The target was a bacteriocin immunity protein from Leuconostoc.

Target sequence: MNSQKQQLWDNMSVLVTDNTLSEMEKEILGIANKALRGGLDEEMIAIDLKHELSFLSSNQPLSKNMGPFLTELSRLYLDYDRRDNMSI

Starting antibody Fv, numbered sequentially along each chain: VH: QVQLVQSGAEVKKPGASVKVSCKASGYDFTDYYMNWVRQATGQGLEWMGWIDPDDGRTGYAQKFQGRVTMTRNTSISTAYMELSSLRSEDTAVYYCARLDFPFFRRFFGYWGQGTTVTVSS VL: QSVLTQPPSVSAAPGQKVTISCSGSSSNIGRFAVSWYQQLPGTAPKLLIYDNNKRASGIPDRFSGSKSGTSATLGITGLQTGDEADYYCGTRGPNSPASSVFGGGTKLTVL

Predicted complex (target, then binder):
């Protein structure tokens, strides 16, 4: 995992405790953080995380502090969205 | 090897409560959500809720909200499910199950053996 | 009522093939991965298929899974009497990311 990707996940671990996030946002990030600590492949976590956040955002606006995180997540793992264009 | 071992069968009267335990071994108990699923005789699987053993946060199916309490004791790697105000419809086998890939790739790879709870007058 | 609909029962002769459907919506199967479980009489459920089409460890290749749109399918070929069981699909539930939902179950009879 390169240093930009590592920084993304380090930022997520801080963001999980951000009280301006909704309960649903904290649940999503908390589960992702637990999966990362448990040794799940971070590329799979990124795919799942983008899918969950995309679903959440289709129902309600994301919190302000989620915007920069989602932008960076999407930039660093862009090819996985396009390759994984399935209805999962 | 992952194992989930549940407490023994229970017989209860309507209005009572039941507390089922699930002892985990073979993995780091706090790394995975524990879930509870029940099955009435001749019926399907019904998801009840989850607990994060790390911090004790829970999420319950709406049907059980207000009657179910899920807890854990991390020092003995054990999860608990308590169901109150029991009715005859709560007669079922209760399973614990470990949630793997907790997002959209989710599955339950490991299940306890089940605990039969019978509610009768 | 389950949000995931399965036929209540299916049957076929030994050696034959059967499929079991699981119908959902764009907010569950259409978006999230499906898993399948076998429950032999008197036992706990056992994982057969995860991530739509991946077999769990030790599951023979005569069990297969697929997903198209808002529906998933479990396929079983070379039916054996030991395959008589209840079969459940499962996916992400409606309440939250960690919630789950199961189909109503399908009883397979091998005649």
């Amino acid at each position: 995992m390169n240093s930009q990707k590592q920084q993304l996940w380090d930022n997520m671990s801080v963001l999980v405790t951000d009280n301006t996030l909704s309960e649903m946002e904290k649940e999503i990030l908390g589960i992702a953080n637990k999966a990362l600590r448990g040794g799940l492949d971070e590329e799979m976590i990124a795919i799942d995380l983008k899918h969950e956040l995309s679903f959440l955002s289709s129902n309600q606006p994301l919190s302000k502090n989620m915007g920069p995180f989602l932008t960076e997540l999407s930039r660093l793992y862009l090819d996985y969205d396009r390759r994984d264009n399935m209805s999962i | 090897q992952v194992q989930l071992v549940q407490s023994g069968a229970e017989v209860k009267k309507p209005g009572a409560s039941v507390k089922v335990s699930c002892k985990a071994s073979g993995y780091d108990f706090t790394d995975y959500y524990m879930n509870w699923v029940r099955q009435a005789t001749g019926q399907g699987l019904e998801w009840m809720g989850w607990i994060d053993p790390d911090d004790g946060r829970t999420g319950y199916a709406q049907k059980f909200q207000g009657r179910v309490t899920m807890t854990r004791n991390t020092s003995i790697s054990t999860a608990y499910m308590e169901l109150s105000s029991l009715r005859s419809e709560d007669t079922a086998v209760y399973y614990c199950a470990r949630l793997d890939f907790p997002f959209f790739r989710r599955f339950f790879g490991y299940w306890g053996q089940g605990t039969t709870v019978t509610v009768s007058s | 009522q389950s949000v995931l609909t399965q036929p209540p029962s299916v049957s076929a002769a030994p050696g034959q093939k059967v499929t079991i459907s699981c119908s959902g919506s764009s907010s569950n199967i259409g978006r999230f991965a499906v898993s399948w479980y076998q429950q032999l009489p008197g036992t706990a459920p056992k994982l057969l298929i995860y991530d739509n089409n991946k077999r769990a460890s030790g599951i023979p290749d005569r069990f297969s899974g697929s997903k198209s749109g808002t529906s998933a399918t479990l396929g079983i070929t070379g039916l054996q009497t030991g395959d008589e069981a209840d079969y459940y699909c499962g996916t992400r539930g409606p309440n939250s990311p960690a919630s789950s939902v199961f189909g109503g179950g399908t009883k397979l009879t091998v005649l």

All structures and binding effects reported here were predicted by computation, and none was measured.

## Mutant 1: VL Ser96

Swapping VL Ser96 to Arg left the ranking about the same. The serine's hydrogen bond to target Glu27 became a salt bridge, so the same carboxylate was engaged in a different way with no evident benefit. The starting design remained the reference, the best design so far and the parent of the next mutant.

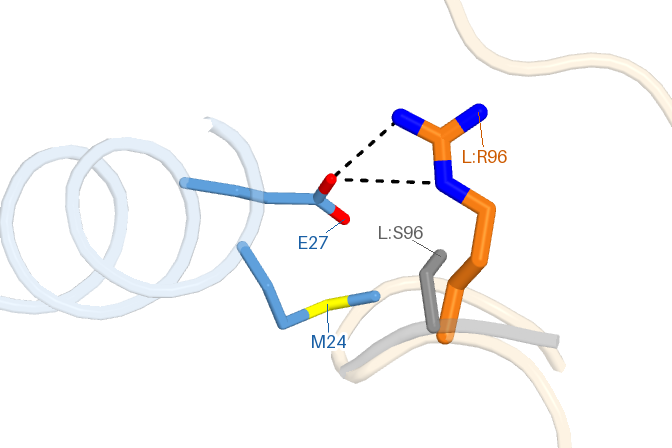
VL Ser96 to Arg, with the old side chain in gray, the new one in orange, and target Met24 and Glu27 in blue. The close-ups each come from a single predicted structure, whose polar contacts are dashed; the description keeps to bonds found in a majority of the models.

## Mutant 2: VL Ala98

The VL Ala98 to Leu mutant ranked better and became the reference. In CDR-L3, alanine had made a backbone hydrogen bond to target Glu27, whereas leucine rested against target Ile31. The pose shifted, bringing VH Phe101 against target Ile45 and VH Asp52 against target Lys34, which lost its salt bridge with VH Asp54. The added hydrophobic contact probably outweighed the lost polar interactions.

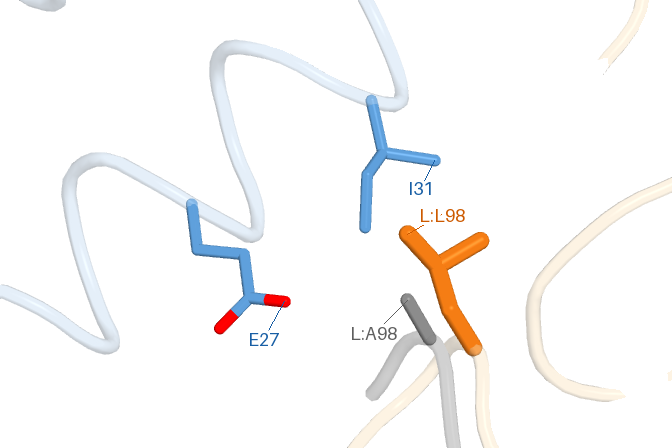
VL Ala98 to Leu, shown with target Glu27 and Ile31.

## Mutant 3: VH Phe107

Predicted binding was essentially unchanged by VH Phe107 to Tyr. Neither ring made a steady contact with the target from this CDR-H3 position, so the added hydroxyl presumably had little to offer. The swap was not kept.

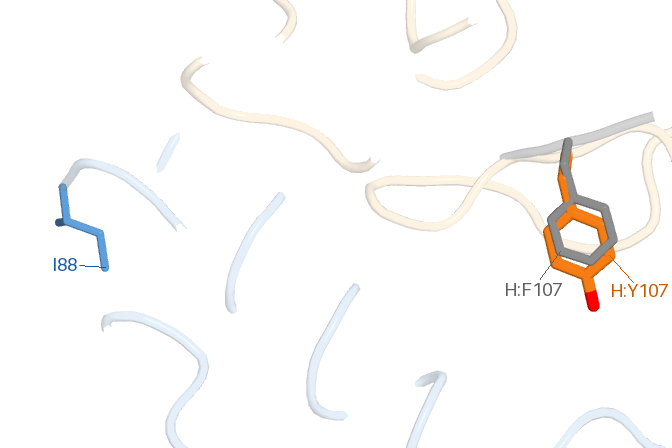
VH Phe107 to Tyr, shown with target Ile88.

## Mutant 4: VH Phe103

With VH Phe103 to Tyr, the design ranked level with the reference. Phenylalanine lay against target Ile28, Ile31, Ala32, Asp48 and Glu52, all in helices. Tyrosine kept those contacts, reached target Ile45 and Leu49, and hydrogen bonded to the backbone of Ile28 and Ala32. The cost of removing water from the hydroxyl may have offset these gains, and the reference stood.

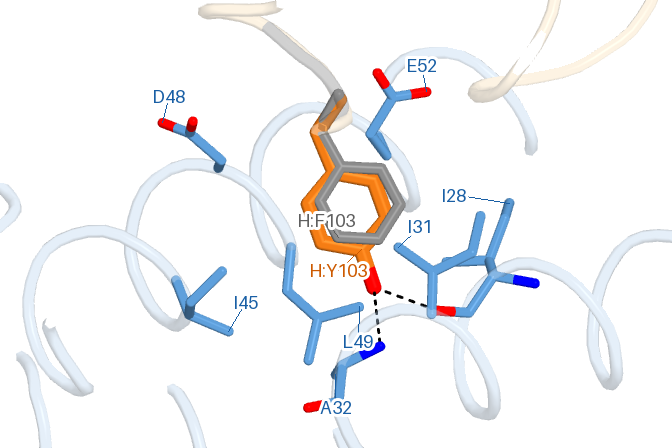
VH Phe103 to Tyr among target Ile28, Ile31, Ala32, Ile45, Asp48, Leu49 and Glu52.

## Mutant 5: VH Arg105 and VL Arg31

Combining VH Arg105 to Gln with VL Arg31 to Ile weakened predicted binding, and neither was kept. Glutamine replaced the salt bridge to target Asp48 with a hydrogen bond and no longer reached target Met44. Isoleucine in CDR-L1 preserved contact with target Phe55. Loss of the charge pair was a plausible cause, although the swaps were not tested separately.

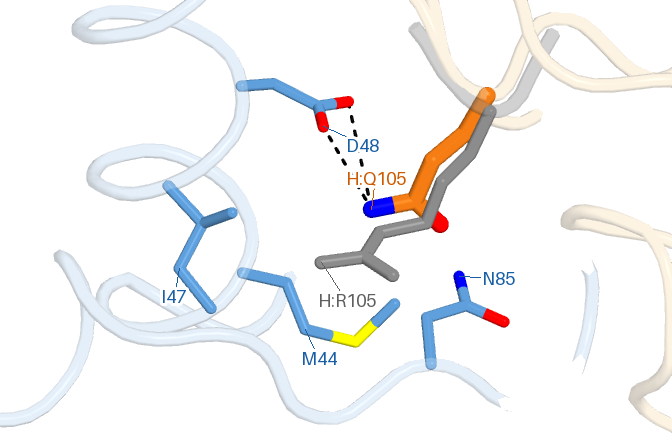
VH Arg105 to Gln, shown with target Met44, Ile47, Asp48 and Asn85.

## Mutant 6: VH Tyr33 and Phe103

The mutant carrying VH Tyr33 to Leu and VH Phe103 to Ile ranked far worse and was dropped. Leucine kept contact with target Ile31 but not Lys34, while isoleucine fell short of target Ile28. The pose shifted, and VH Phe101 parted from target Ile45. Together, the smaller side chains appeared to fit the helical surface less closely.

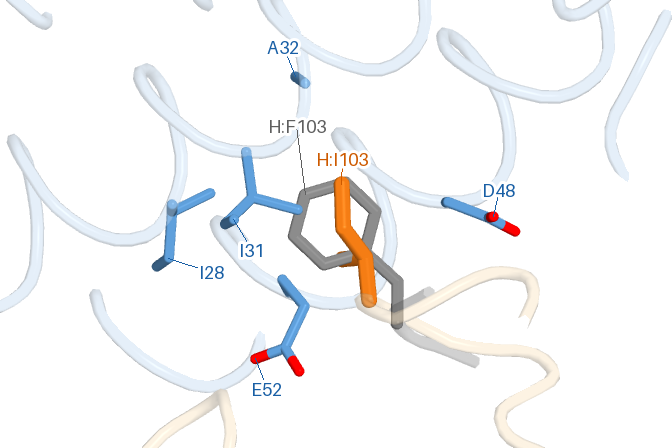
VH Phe103 to Ile among target Ile28, Ile31, Ala32, Asp48 and Glu52.

## Mutant 7: VL Tyr50

VL Tyr50 to Leu made no appreciable difference to the ranking. This framework position formed no lasting target contact with either side chain, consistent with its tolerance of the swap. The reference was retained.

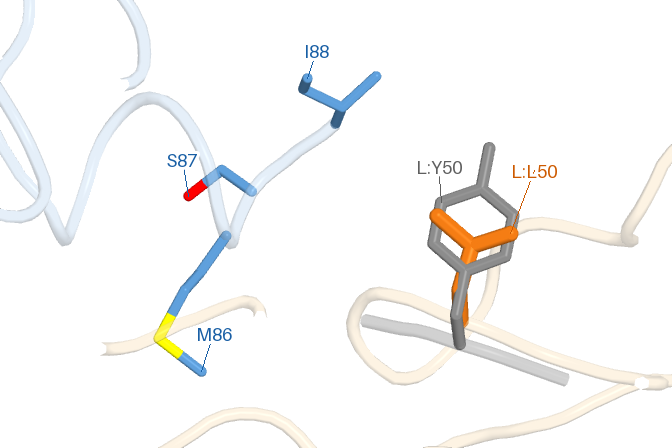
VL Tyr50 to Leu, shown with target Met86, Ser87 and Ile88.

## Mutant 8: VH Tyr33

On its own, VH Tyr33 to Leu made the design less likely to bind, by the model, and was not kept. This CDR-H1 position again held target Ile31 and lost Lys34, suggesting that the broad ring spanned a surface that leucine could not. The penalty was smaller than in mutant 6, implying that VH Phe103 to Ile had added to the loss there.

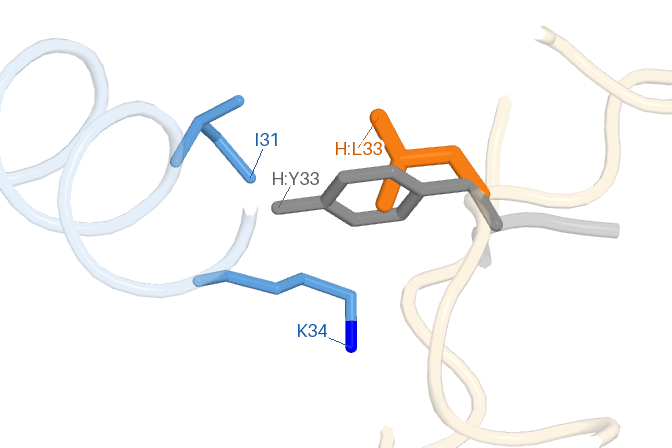
VH Tyr33 to Leu beside target Ile31 and Lys34.

## Mutant 9: VH Phe107 and VL Asn95

Pairing VH Phe107 to Tyr with VL Asn95 to Ser gave about the same predicted binding. The VH position still lacked a steady target partner, and both VL side chains only grazed target Met24. Both sites seemed peripheral, and neither swap was carried forward.

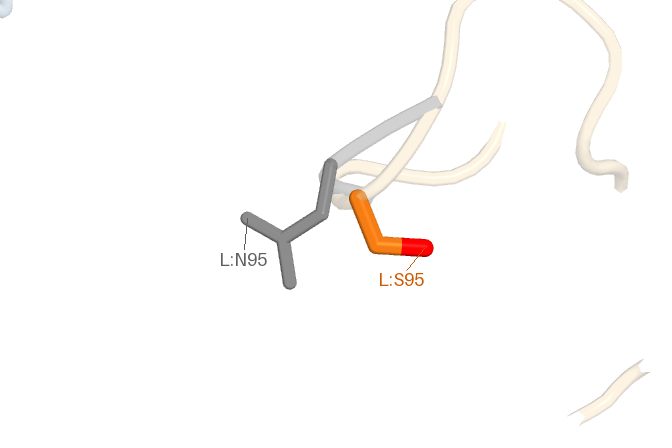
VL Asn95 to Ser, with no target residue near enough to be drawn.

## Mutant 10: VH Tyr32 and VL Pro97

After VH Tyr32 to Phe and VL Pro97 to Ala, the ranking hardly moved, so the reference stood. VH residue 32 lost contact with target Leu40, and alanine only skimmed the surface where proline had met target Met24, Glu27 and Ile31. Meanwhile, target Arg37 gained a salt bridge with VH Asp31 and a backbone hydrogen bond with VH Thr30. These gains may have balanced the looser packing.

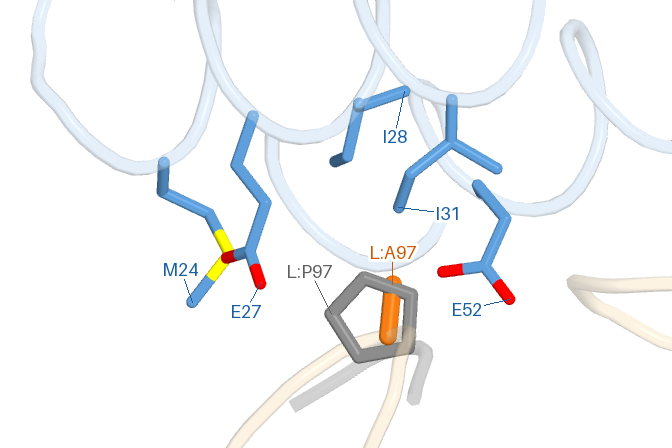
VL Pro97 to Ala, shown with target Met24, Glu27, Ile28, Ile31 and Glu52.

## Mutant 11: VH Tyr33 and Asp52

VH Tyr33 to Asp together with VH Asp52 to Glu made predicted binding far weaker, and the pair was discarded. Glutamate preserved the CDR-H2 salt bridge to target Lys34, and the new aspartate also paired with that lysine. However, the tyrosine's packing against target Ile31 and Lys34 disappeared. Extra charge appeared to be a poor substitute for the ring, although the longer side chain at VH 52 may also have contributed.

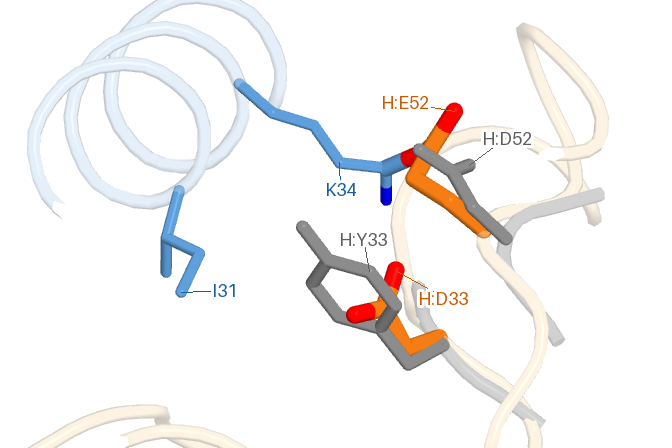
VH Asp52 to Glu and VH Tyr33 to Asp beside target Ile31 and Lys34.

## Mutant 12: VH Asp100 and VL Ser96

With VH Asp100 to Ala and VL Ser96 to Gly, the design was about as likely to bind as the reference, by the model. Both original residues had made only marginal contacts. In a shifted pose, alanine met target Ile88 and glycine brushed target Met24. Target Leu40 passed from VH Phe101 to VH Pro102 and Phe103. Contacts seemed merely redistributed, and neither swap was kept.

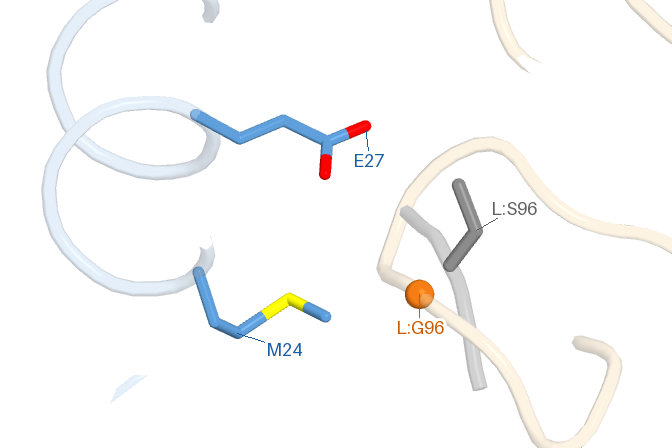
VL Ser96 to Gly, shown with target Met24 and Glu27.

## Mutant 13: VH Tyr33 and Phe103

The combination of VH Tyr33 to Asp and VH Phe103 to Ile ranked far worse and was set aside. Aspartate made no steady target contact, while isoleucine sat against target Ile31, Ala32 and Ala35 in a shifted pose. VH Asp54 lost its salt bridge to target Arg37. VH Phe104 gained contact with target Ile28, Ile31 and Leu49, apparently without making up for the losses.

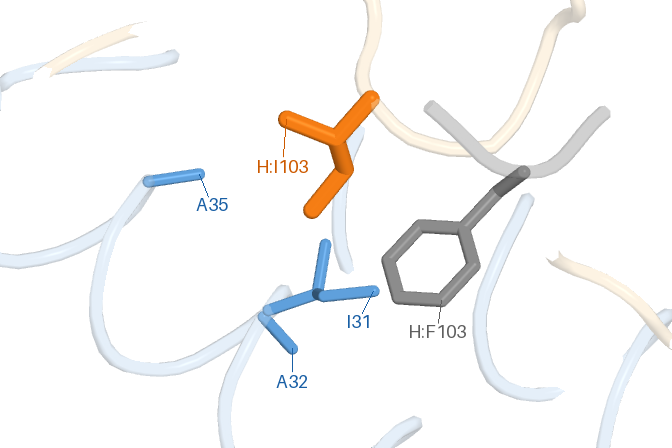
VH Phe103 to Ile with target Ile31, Ala32 and Ala35, the old binder overlaid on the new pose.

## Mutant 14: VH Phe103

Swapping VH Phe103 to Val strengthened predicted binding, and this mutant became the reference. The pose shifted so that valine lay against target Met44, Ile45 and Asp48, away from the ring's former site at Ile28, Ile31 and Ala32. Salt bridges formed from VH Asp31 to target Arg37 and from VH Arg57 to target Glu23. Against this, VH Arg57 approached the like charge of target Lys26, and VH Phe101 left target Leu40 and Met44. The benefit probably came from the rearrangement as a whole.

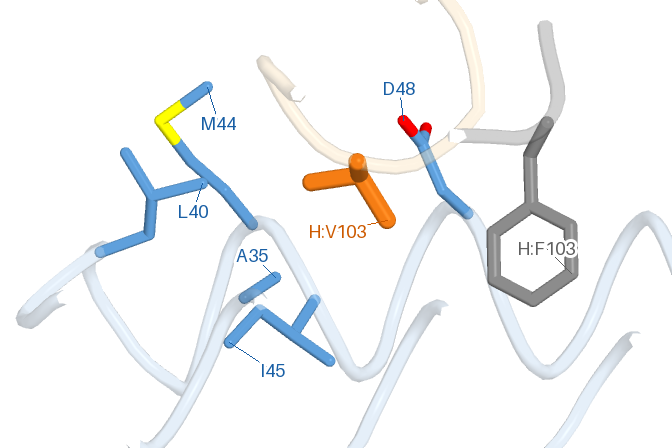
VH Phe103 to Val with target Ala35, Leu40, Met44, Ile45 and Asp48, the old binder overlaid on the new pose.

## Mutant 15: VH Tyr32 and VL Arg31

VH Tyr32 to Trp plus VL Arg31 to Leu left the design far less likely to bind, by the model. Tryptophan, like tyrosine, only grazed target Lys34, and leucine kept the arginine's contact with target Phe55. The contacts did not explain the drop, and the reference was retained.

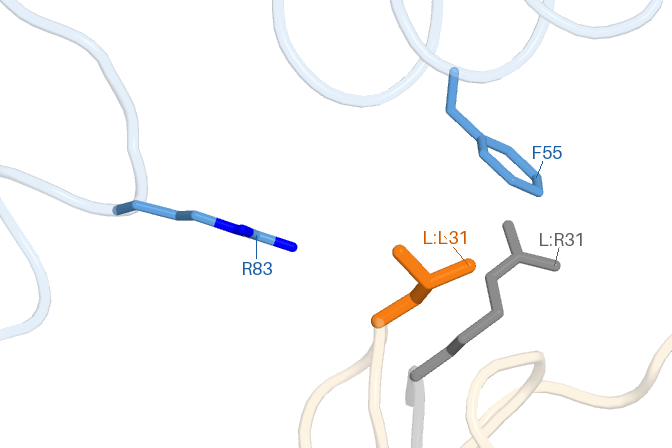
VL Arg31 to Leu, shown with target Phe55 and Arg83.

## Mutant 16: VH Val103

The single swap VH Val103 to Ile ranked far worse, so valine stayed. Isoleucine kept contact with target Asp48 but exchanged Met44 and Ile45 for Ile31, and neighboring VH Phe104 lost target Ile28 and Leu49. The extra methylene seemed to disturb how the adjacent side chains shared the surface. Bulk alone was an unlikely explanation, since the earlier pose had accommodated phenylalanine and tyrosine.

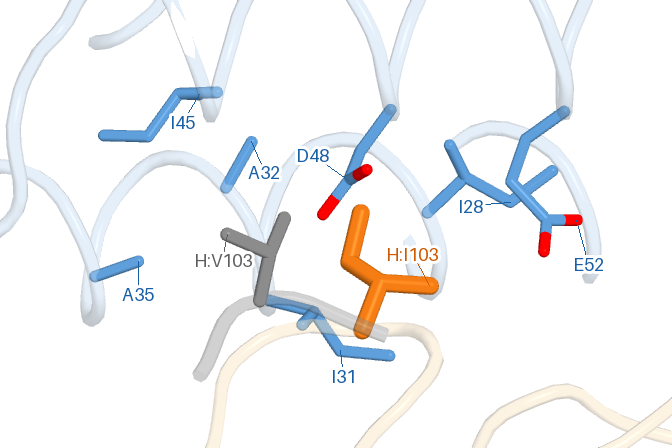
VH Val103 to Ile among target Ile28, Ile31, Ala32, Ala35, Ile45, Asp48 and Glu52.

## Mutant 17: VH Pro102 and Arg106

With VH Pro102 to Ile and VH Arg106 to Leu, the design ranked better, and both CDR-H3 swaps were kept. Proline had only brushed target Leu40, whereas isoleucine settled against target Met44. Leucine lightly touched target Ile31, where arginine had lacked a steady partner. VL Pro97 moved from target Ile31 to Ile28, and VL Leu98 gained a backbone hydrogen bond to target Glu27. Better hydrophobic coverage may have helped, but neither swap could be credited alone.

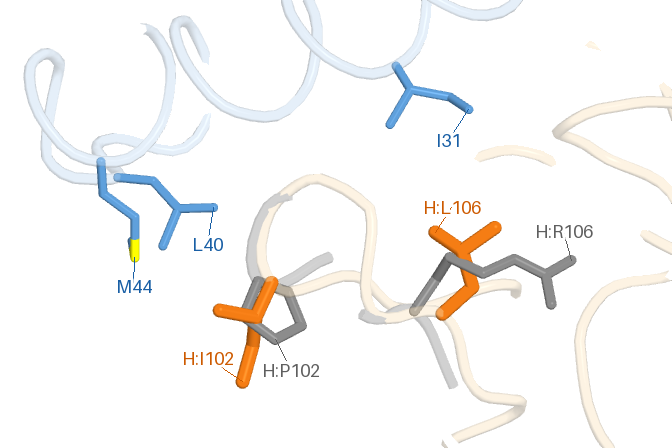
VH Pro102 to Ile and VH Arg106 to Leu, shown with target Ile31, Leu40 and Met44.

## Overall design and target preferences

Mutant 17 was the best design overall, ranking far better than the start with a confidently predicted interface. It carried VL Ala98 to Leu, VH Pro102 to Ile, VH Phe103 to Val and VH Arg106 to Leu.

Final sequence: VH: QVQLVQSGAEVKKPGASVKVSCKASGYDFTDYYMNWVRQATGQGLEWMGWIDPDDGRTGYAQKFQGRVTMTRNTSISTAYMELSSLRSEDTAVYYCARLDFIVFRLFFGYWGQGTTVTVSS VL: QSVLTQPPSVSAAPGQKVTISCSGSSSNIGRFAVSWYQQLPGTAPKLLIYDNNKRASGIPDRFSGSKSGTSATLGITGLQTGDEADYYCGTRGPNSPLSSVFGGGTKLTVL

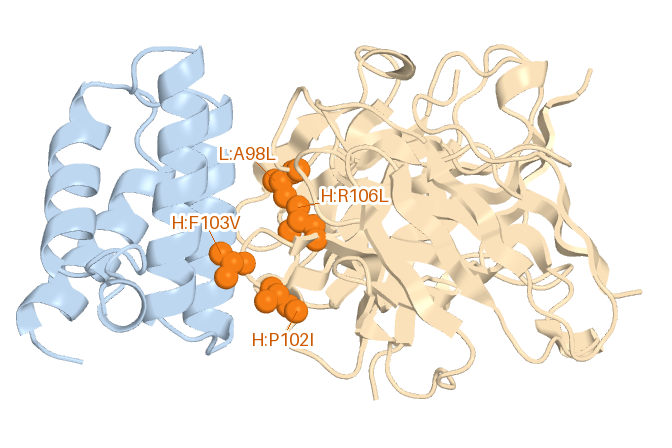
The whole final complex, with the target in pale blue, the binder in pale orange and side chains that differ from the start as orange spheres.

The predictions favored closely fitted hydrophobic side chains across the target's helices. An aromatic VH Tyr33 spanned target Ile31 and Lys34, VL Leu98 also covered Ile31, and VH Ile102 and a compact Val103 met the patch around target Met44. The rings of VH Phe101 and Phe104, never themselves swapped, lay around target Ala35 and Leu40 and around target Ile28 and Leu49, respectively. Complementary charges bordered this core, pairing VH Asp31 with target Arg37, VH Asp52 with target Lys34, VH Arg105 with target Asp48, and VL Arg92 with target Glu52.

The predictions disfavored leucine at VH 33 and isoleucine at VH 103. Aspartate at VH 33, tryptophan at VH 32 and removal of VH Arg105 or VL Arg31 also accompanied weaker predicted binding, though only in paired swaps. Changes at VH 107, VL 50, VL 95 and VL 96 mattered little, and an added hydrogen bond or salt bridge did not by itself ensure a better ranking.